# Varying a nanobody against the chloroplast ATP synthase epsilon chain

The nanobody covers a largely hydrophobic patch of beta strands and adjoining loops on the chloroplast ATP synthase epsilon chain of Euglena gracilis. All structures here are computed, so every effect on binding is a prediction rather than a measurement.

Target sequence: MTLDVSIIIPERVFWEKRVEEIILPTLSGQMGVLKDHIPILTGLDIGIILVRQKSSSDWTSLVVTGGFALINSNNVTILVNEAEFGSEINVEQAQISYNSSKHALEMNKDIKRKFELTLNLKKARARFQVTQLKK

Starting nanobody: EVQLVESGGGLVQPGGSLTLSCAASGSLSSLNIMAWYRQAPGKKRELVAGITTDGSTNYADSVKGRFTISRDNAKNSVYLQMNSLRAEDTAVYYCAVHELGSGVRQHWGQGTLVTVSS

Structure prediction before any mutation:
């Protein structure tokens, strides 16, 4: 018994797979989903989705930006603005982006830009963090 | 084939309100998500709000408390009430329907322009 997971970005259906477990970065914390989970619609934070496709310790990681997930009848539908596989992220570029985003927010004096820069930092942090997970 | 037609966009002053409407033609799966996306100049298209067939909703943080999504299942229509509009809400707004089941099918409208300017 497995979950049918669909990850959707505005451009396309990013990824569809049958999986055993998915861990979602909800606004109230990490949420683990297995088969026969109760139906729920939940908001997603900028963060890391972890997916386990087989009865192993191997996890696929994705970085996502803002959206929500619908869980119903062993279907998990994830609508997010952006998605990226952790395995495709260059560690050095992710660290540079994280440091640059952190500096930009620290130096910012424009109140209207603060919100955008905060979101940029959250994304860059997640992209760097995902490269630091065990392989 | 499902076709989506948006309406209700226009020019509005900051602090003003607009209601966007989108009607879907054709047959939809009984389980679907109707959603509004927007794309501002020079930015990527982003999810604004979504509503499931049973009426559950979710919103982007930037619009919570100001925007309300609703749907009429008998008319296969989705609405976005936009209040307290700001300049940063200026964008082309797109209606979308995600049909659920054995895979996801996506349908997109052509977009309606909302301009918030004094």

Residues are numbered sequentially along each chain, not by an antibody scheme. The target's Leu41, Phe68, Leu70 and Leu79 form the middle of the patch. The binder meets them with Ile33 in CDR1, framework Leu47, Thr52, Ser56 and Asn58 in CDR2, and His98 in CDR3. Further along CDR3, Leu100 rests on target Thr77, Val104 on Ile8 and Val13, and Gln106 on Val13. Framework Tyr37, Arg45 and Trp108 gather around target Pro10.

Each candidate is made from the current lead and compared with it, beginning with the starting nanobody.

1. With I33W, S56Y and V104L, the candidate ranks far worse. The mutations enlarge a contacting side chain in each CDR, and the nanobody can no longer be placed reliably on the target. Crowding is a plausible cause, but there are no trustworthy new contacts to show where it arises.

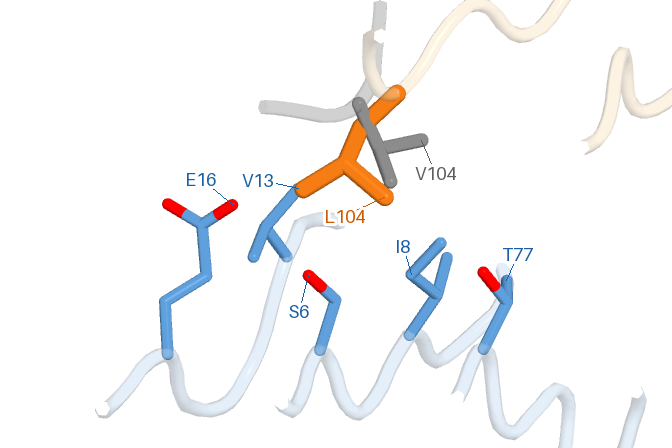
V104L near target Ile8, Val13 and Glu16, with the old side chain gray, the new one orange and target residues blue. Throughout, dashed lines are the polar contacts of just the one model drawn; a bond that most other predictions lack is treated as absent in the text.

2. N58Y, L100T and Q106A leave the ranking about unchanged. In a shifted pose, binder Tyr58 extends beyond target Phe68 to Gly66 and Gly67, while Thr100 leaves target Thr77 for Leu70 and a hydrogen bond with Asn72. Ala106 gives up target Val13, and binder Leu47 loses Phe68, so gains and losses may cancel.

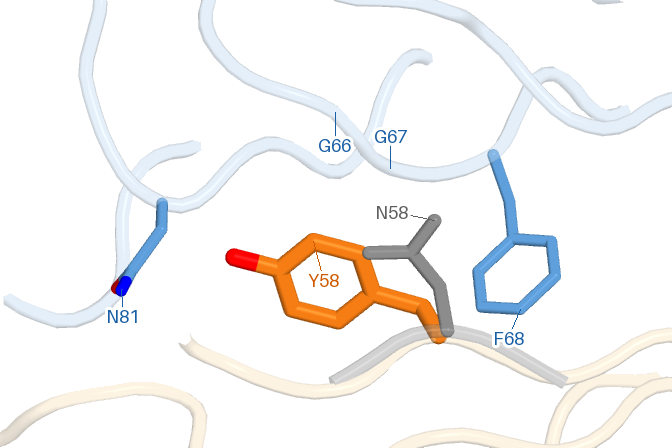
N58Y beside target Gly66, Gly67 and Phe68, with the old binder laid onto the new pose.

3. The pair S56L and Q106G is predicted to be harmless but no improvement. Binder Leu56 lies against target Thr42 and Phe68, where serine met Leu41, and Gly106 has no side chain to reach target Val13. The nanobody also moves, drawing its Ile33 off target Leu79, which may offset the added nonpolar contact.

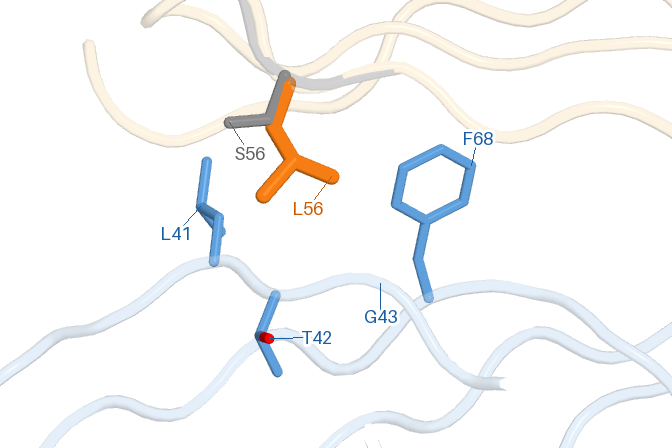
S56L among target Leu41, Thr42 and Phe68, with the old binder superposed on the new pose.

4. After E99D and Q106L, both in CDR3, the modelled interface deteriorates sharply. Neither acid at binder position 99 holds a contact, and Leu106 only grazes target Ile8 instead of covering Val13. A change of pose separates binder Ile33 from target Leu79 and binder Leu100 from target Thr77. Either mutation could be reshaping the loop.

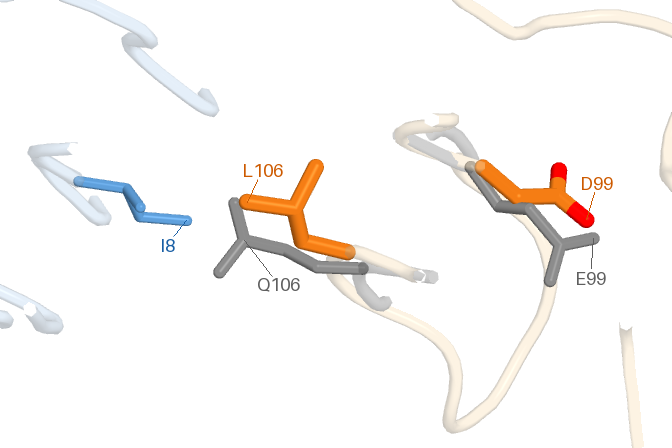
Q106L and E99D with target Ile8, the old binder overlaid on the new pose.

5. Combining N58M, H98F and V104E is expected to hurt badly. Binder Met58 adds target Thr42 and Gly43 to Phe68, and Phe98 stays on target Leu79, but the pose moves. Glu104 loses valine's contacts with target Ile8 and Val13 and its backbone hydrogen bond to Glu16. A carboxylate suits such nonpolar and acidic neighbours poorly, making it a suspect, though it is not tested alone.

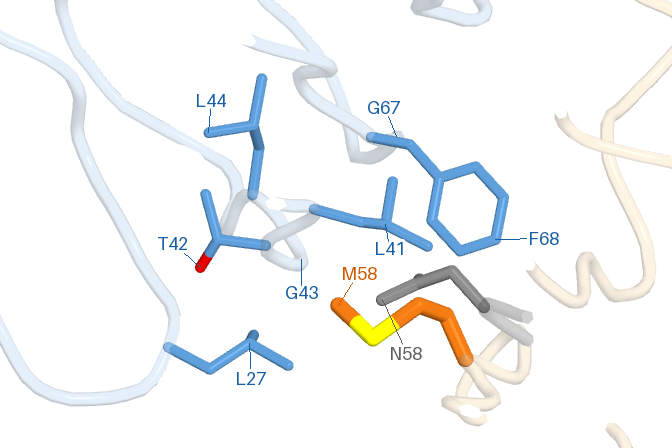
N58M near target Leu41, Thr42, Gly43 and Phe68.

6. The candidate carrying I33W, G103N and V104W is far inferior by the score. No dependable docking arrangement emerges. In the current lead, binder Ile33 and Val104 fit against aliphatic target side chains, where tryptophan may be too bulky. Replacing Gly103 could also restrict the CDR3 backbone.

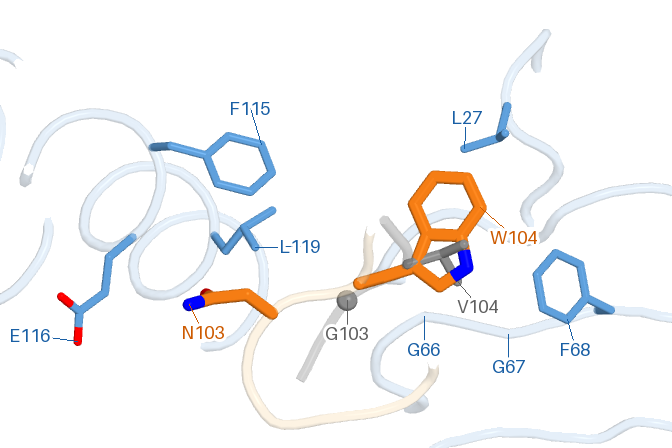
V104W and G103N with target Phe68, Phe115 and Leu119, the old binder laid onto the new pose.

7. I33F, T52W and N58R together rank far worse. The original binder residues cover target Leu41, Phe68, Leu70 and Leu79, and every replacement is larger. They may overfill the centre of the interface, although the resulting placement is too uncertain to interpret.

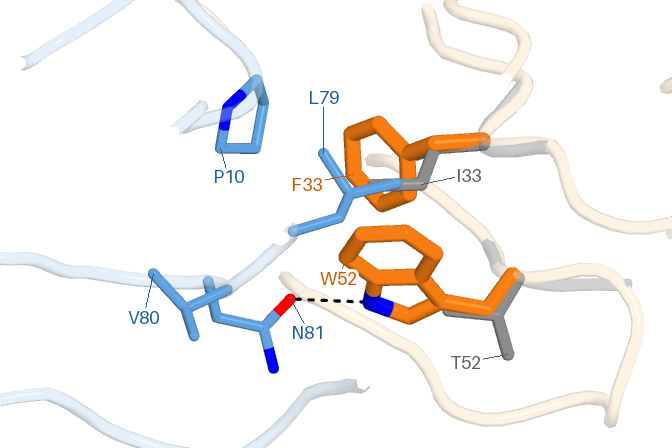
I33F and T52W with target Pro10, Leu79, Val80 and Asn81, the old binder superposed on the new pose.

8. With M34R, V104L and R105E, the modelled interface holds about level. Binder positions 34 and 105 make no lasting contact before or after. As the pose shifts, Leu104 exchanges valine's target partners for Thr77. Leucine is thus tolerable here, which suggests that the aromatic mutations were the larger problem in candidate 1.

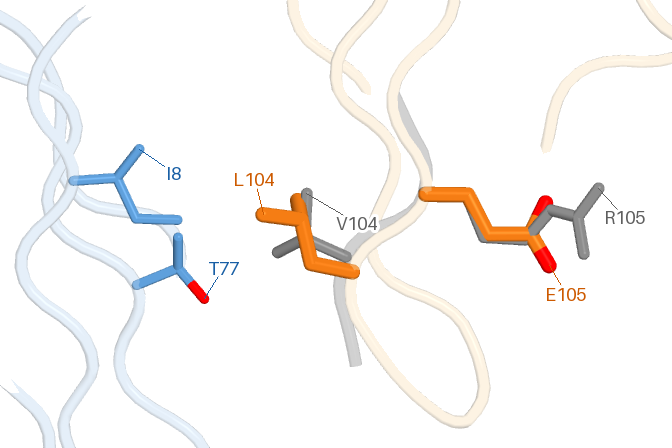
V104L and R105E with target Ile8 and Thr77, the old binder overlaid on the new pose.

9. T57V, N58Y and H98L are expected neither to help nor to hurt. Binder Val57 stays peripheral, Leu98 keeps target Leu79, and Tyr58 spans target Gly66 to Phe68 while hydrogen bonding to Asn81. However, the nanobody shifts, and its Ile33, Leu47 and Thr52 lose central hydrophobic contacts. A new hydrogen bond has to be weighed against such losses elsewhere.

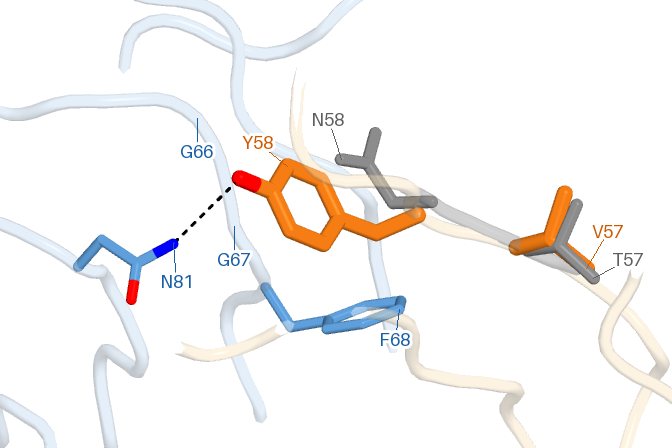
N58Y and T57V near target Gly66, Gly67, Phe68 and Asn81, with the old binder laid onto the new pose.

10. With N58A and Q106G, the candidate ranks better and becomes the current lead. Binder Ala58 keeps target Phe68 and adds Leu41; a methyl group plausibly suits these nonpolar residues better than an amide. Gly106 releases target Val13. The pose holds, with binder Leu47 gaining target Leu79 and binder Ile33 losing Phe68. Ala58 is the likelier contributor, but its effect is not isolated.

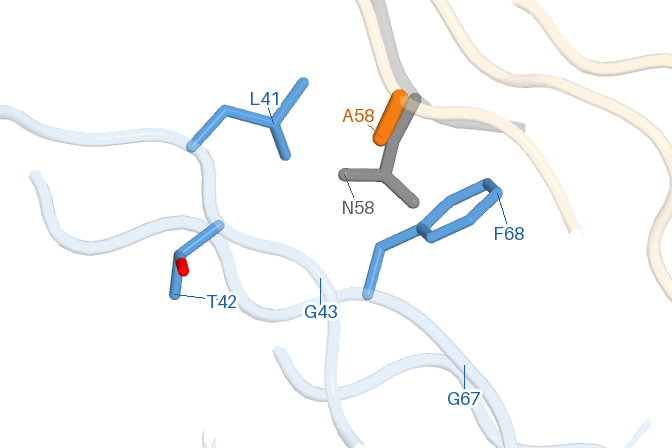
N58A beside target Leu41 and Phe68.

11. D54G, S56L and G103R are predicted to be helpful, and all are carried forward. Where binder Ser56 met target Leu41, Leu56 reaches Pro39 and Ile40, a reasonable match for a longer nonpolar side chain. Binder Gly54 and Arg103 have no stable partner, but may contribute through loop shape or a more positive net charge.

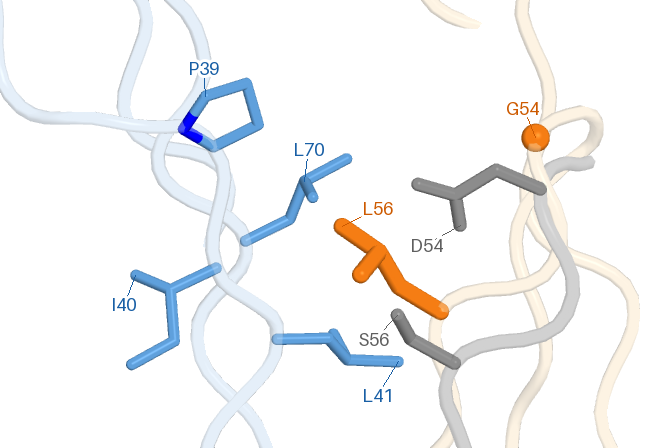
S56L and D54G near target Pro39, Ile40 and Leu41.

12. The CDR3 mutations S102P and R105K rank slightly worse. Neither position engages the target steadily in either design. Elsewhere, binder Leu100 gains target Leu70, but Lys44 loses its salt bridge to target Glu82 and Leu56 slips off target Pro39. Any cost appears indirect, perhaps from proline constraining the loop.

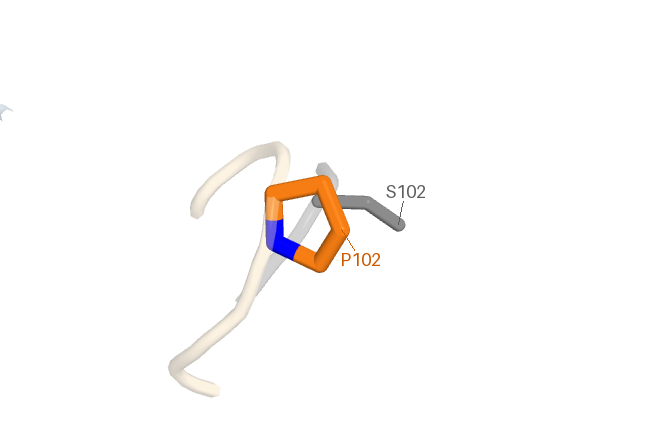
S102P, with no target residue close enough to be drawn.

13. Under A58G and S102Y, the modelled interface deteriorates greatly. Without alanine's methyl group, binder Gly58 only brushes target Leu41 and Phe68. Tyr102 meets target Asp4 and binder Arg103 forms a salt bridge with target Glu16, yet these do not compensate. Lost central packing is a reasonable explanation, though the tyrosine may share the blame.

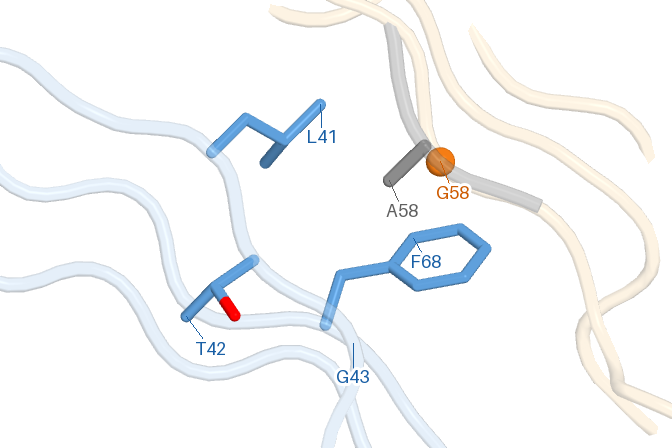
A58G beside target Leu41, Thr42, Gly43 and Phe68.

14. I33M, I51V and H98W give a candidate about equal by the score, so the current lead stays. Binder Met33 adds target Leu41 to Leu70 and Leu79, and Trp98 reaches target Ile8 as well as Leu79. Possibly balancing this, binder Val51 loses a faint contact with target Leu41, Leu47 leaves target Leu79, and Leu56 leaves target Pro39 and Ile40.

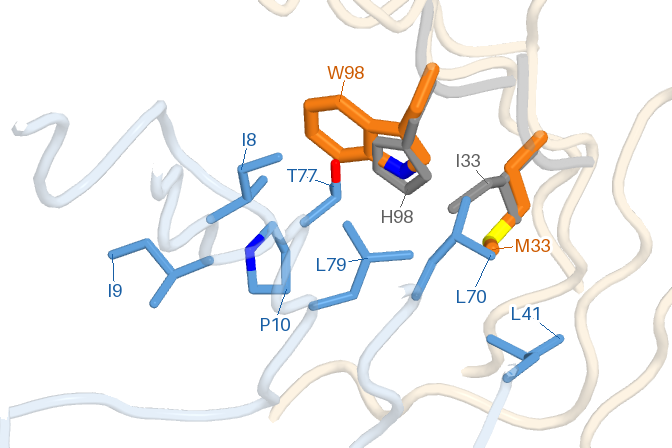
I33M and H98W among target Ile8, Leu41, Leu70 and Leu79.

15. L28I and L31N, both in CDR1, are expected to help slightly, and they join the current lead. Binder position 28 makes no persistent contact either way, and Asn31 drops leucine's glancing contact with target Asn72. The contacts do not explain this small gain.

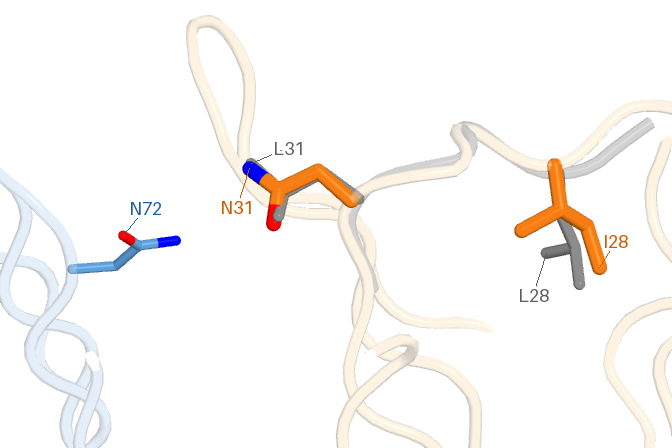
L31N and L28I with target Asn72.

16. Introducing I33L and Y59T is predicted to make little difference, and neither is kept. Binder Leu33 retains target Leu70 and Leu79 and adds Leu41, while Thr59 skims target Phe68 as tyrosine did. CDR3 also gains contacts, without evident benefit. Position 33 seems to accept nonaromatic hydrophobic residues of about isoleucine's size.

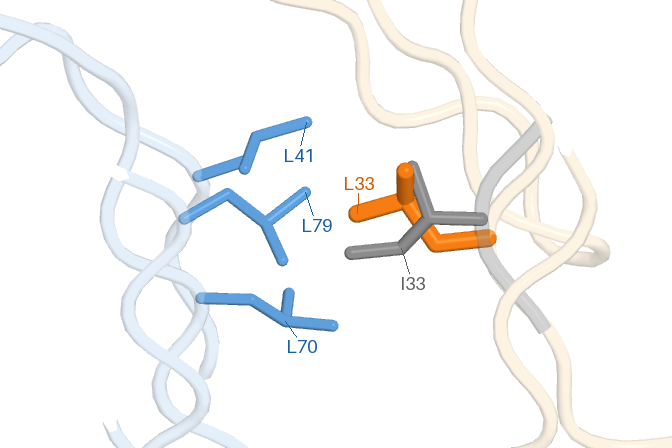
I33L against target Leu41, Leu70 and Leu79.

17. With G50V, T57H and Y59L in CDR2, the modelled interface improves slightly, making this the current lead. Binder Gly50 scarcely reached target Leu41 and Phe68, whereas valine sits against both, apparently filling a nonpolar gap. His57 and Leu59 remain marginal binder contacts. Binder Leu47 trades target Gly67 for Val80, and Val104 gains target Ser6 and a backbone hydrogen bond to Glu16.

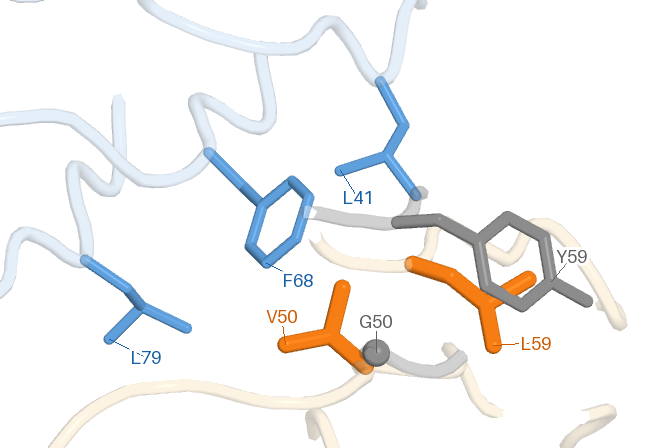
G50V and Y59L near target Leu41, Phe68 and Leu79.

18. V50G, H57T and E99Q produce a candidate that ranks worse. Returning to glycine removes most of the contact with target Leu41 and Phe68, while binder position 57 stays marginal and 99 stays unengaged. Binder Leu56 recovers target Pro39 and Ile40, evidently not enough. The result supports a role for Val50, although the accompanying mutations prevent a firm assignment.

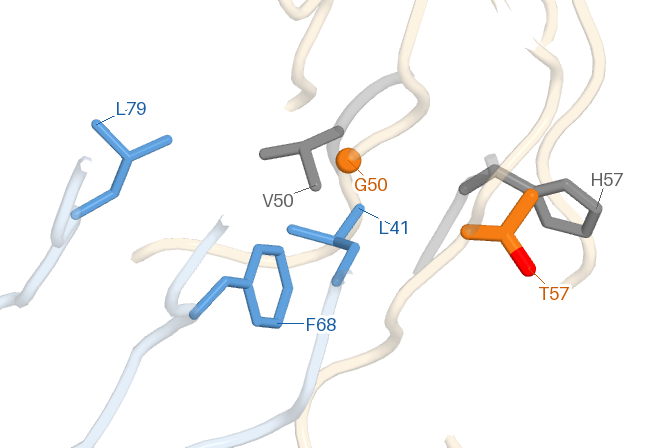
V50G and H57T near target Leu41, Phe68 and Leu79.

Candidate 17 is the best of the series, ranking far better than the start with a confidently predicted interface. It carries L28I, L31N, G50V, D54G, S56L, T57H, N58A, Y59L, G103R and Q106G.

Final nanobody: EVQLVESGGGLVQPGGSLTLSCAASGSISSNNIMAWYRQAPGKKRELVAVITTGGLHALADSVKGRFTISRDNAKNSVYLQMNSLRAEDTAVYYCAVHELGSRVRGHWGQGTLVTVSS

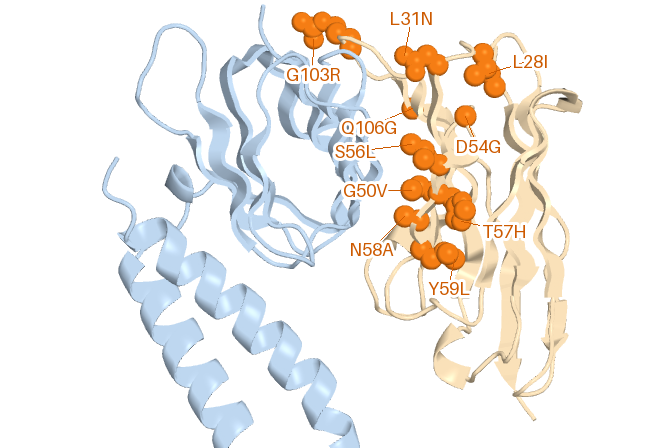
The whole final complex, with the target pale blue, the binder pale orange and side chains that differ from the start as orange spheres.

The predictions favor modestly sized nonpolar side chains over this target's hydrophobic centre. Binder Val50 and Ala58 cover target Leu41 and Phe68, with Leu56 also on target Leu41. Binder Ile33, Leu47 and His98 cover target Leu79, and Thr52 meets target Leu70. Around this centre, the best model keeps binder Tyr37, Arg45 and Trp108 on target Pro10, Leu100 on target Thr77, and Ser102 on target Asp4. A compact Val104 rests on target Ser6 and Ile8, with its backbone bonded to Glu16. Binder position 106 needs no side chain, and 98 tolerates leucine or tryptophan in the combinations tried.

The predictions disfavor binders with aromatics at 33, tryptophan at 52, glutamate or tryptophan at 104, glycine, methionine or arginine at 58, or replacements for Glu99 or Ser102. Each of these came with other mutations, so they are cautions rather than rules. No candidate that shifted the pose ranked better, even with new contacts. What the models favor is keeping the pose and filling the small spaces beside target Leu41 and Phe68.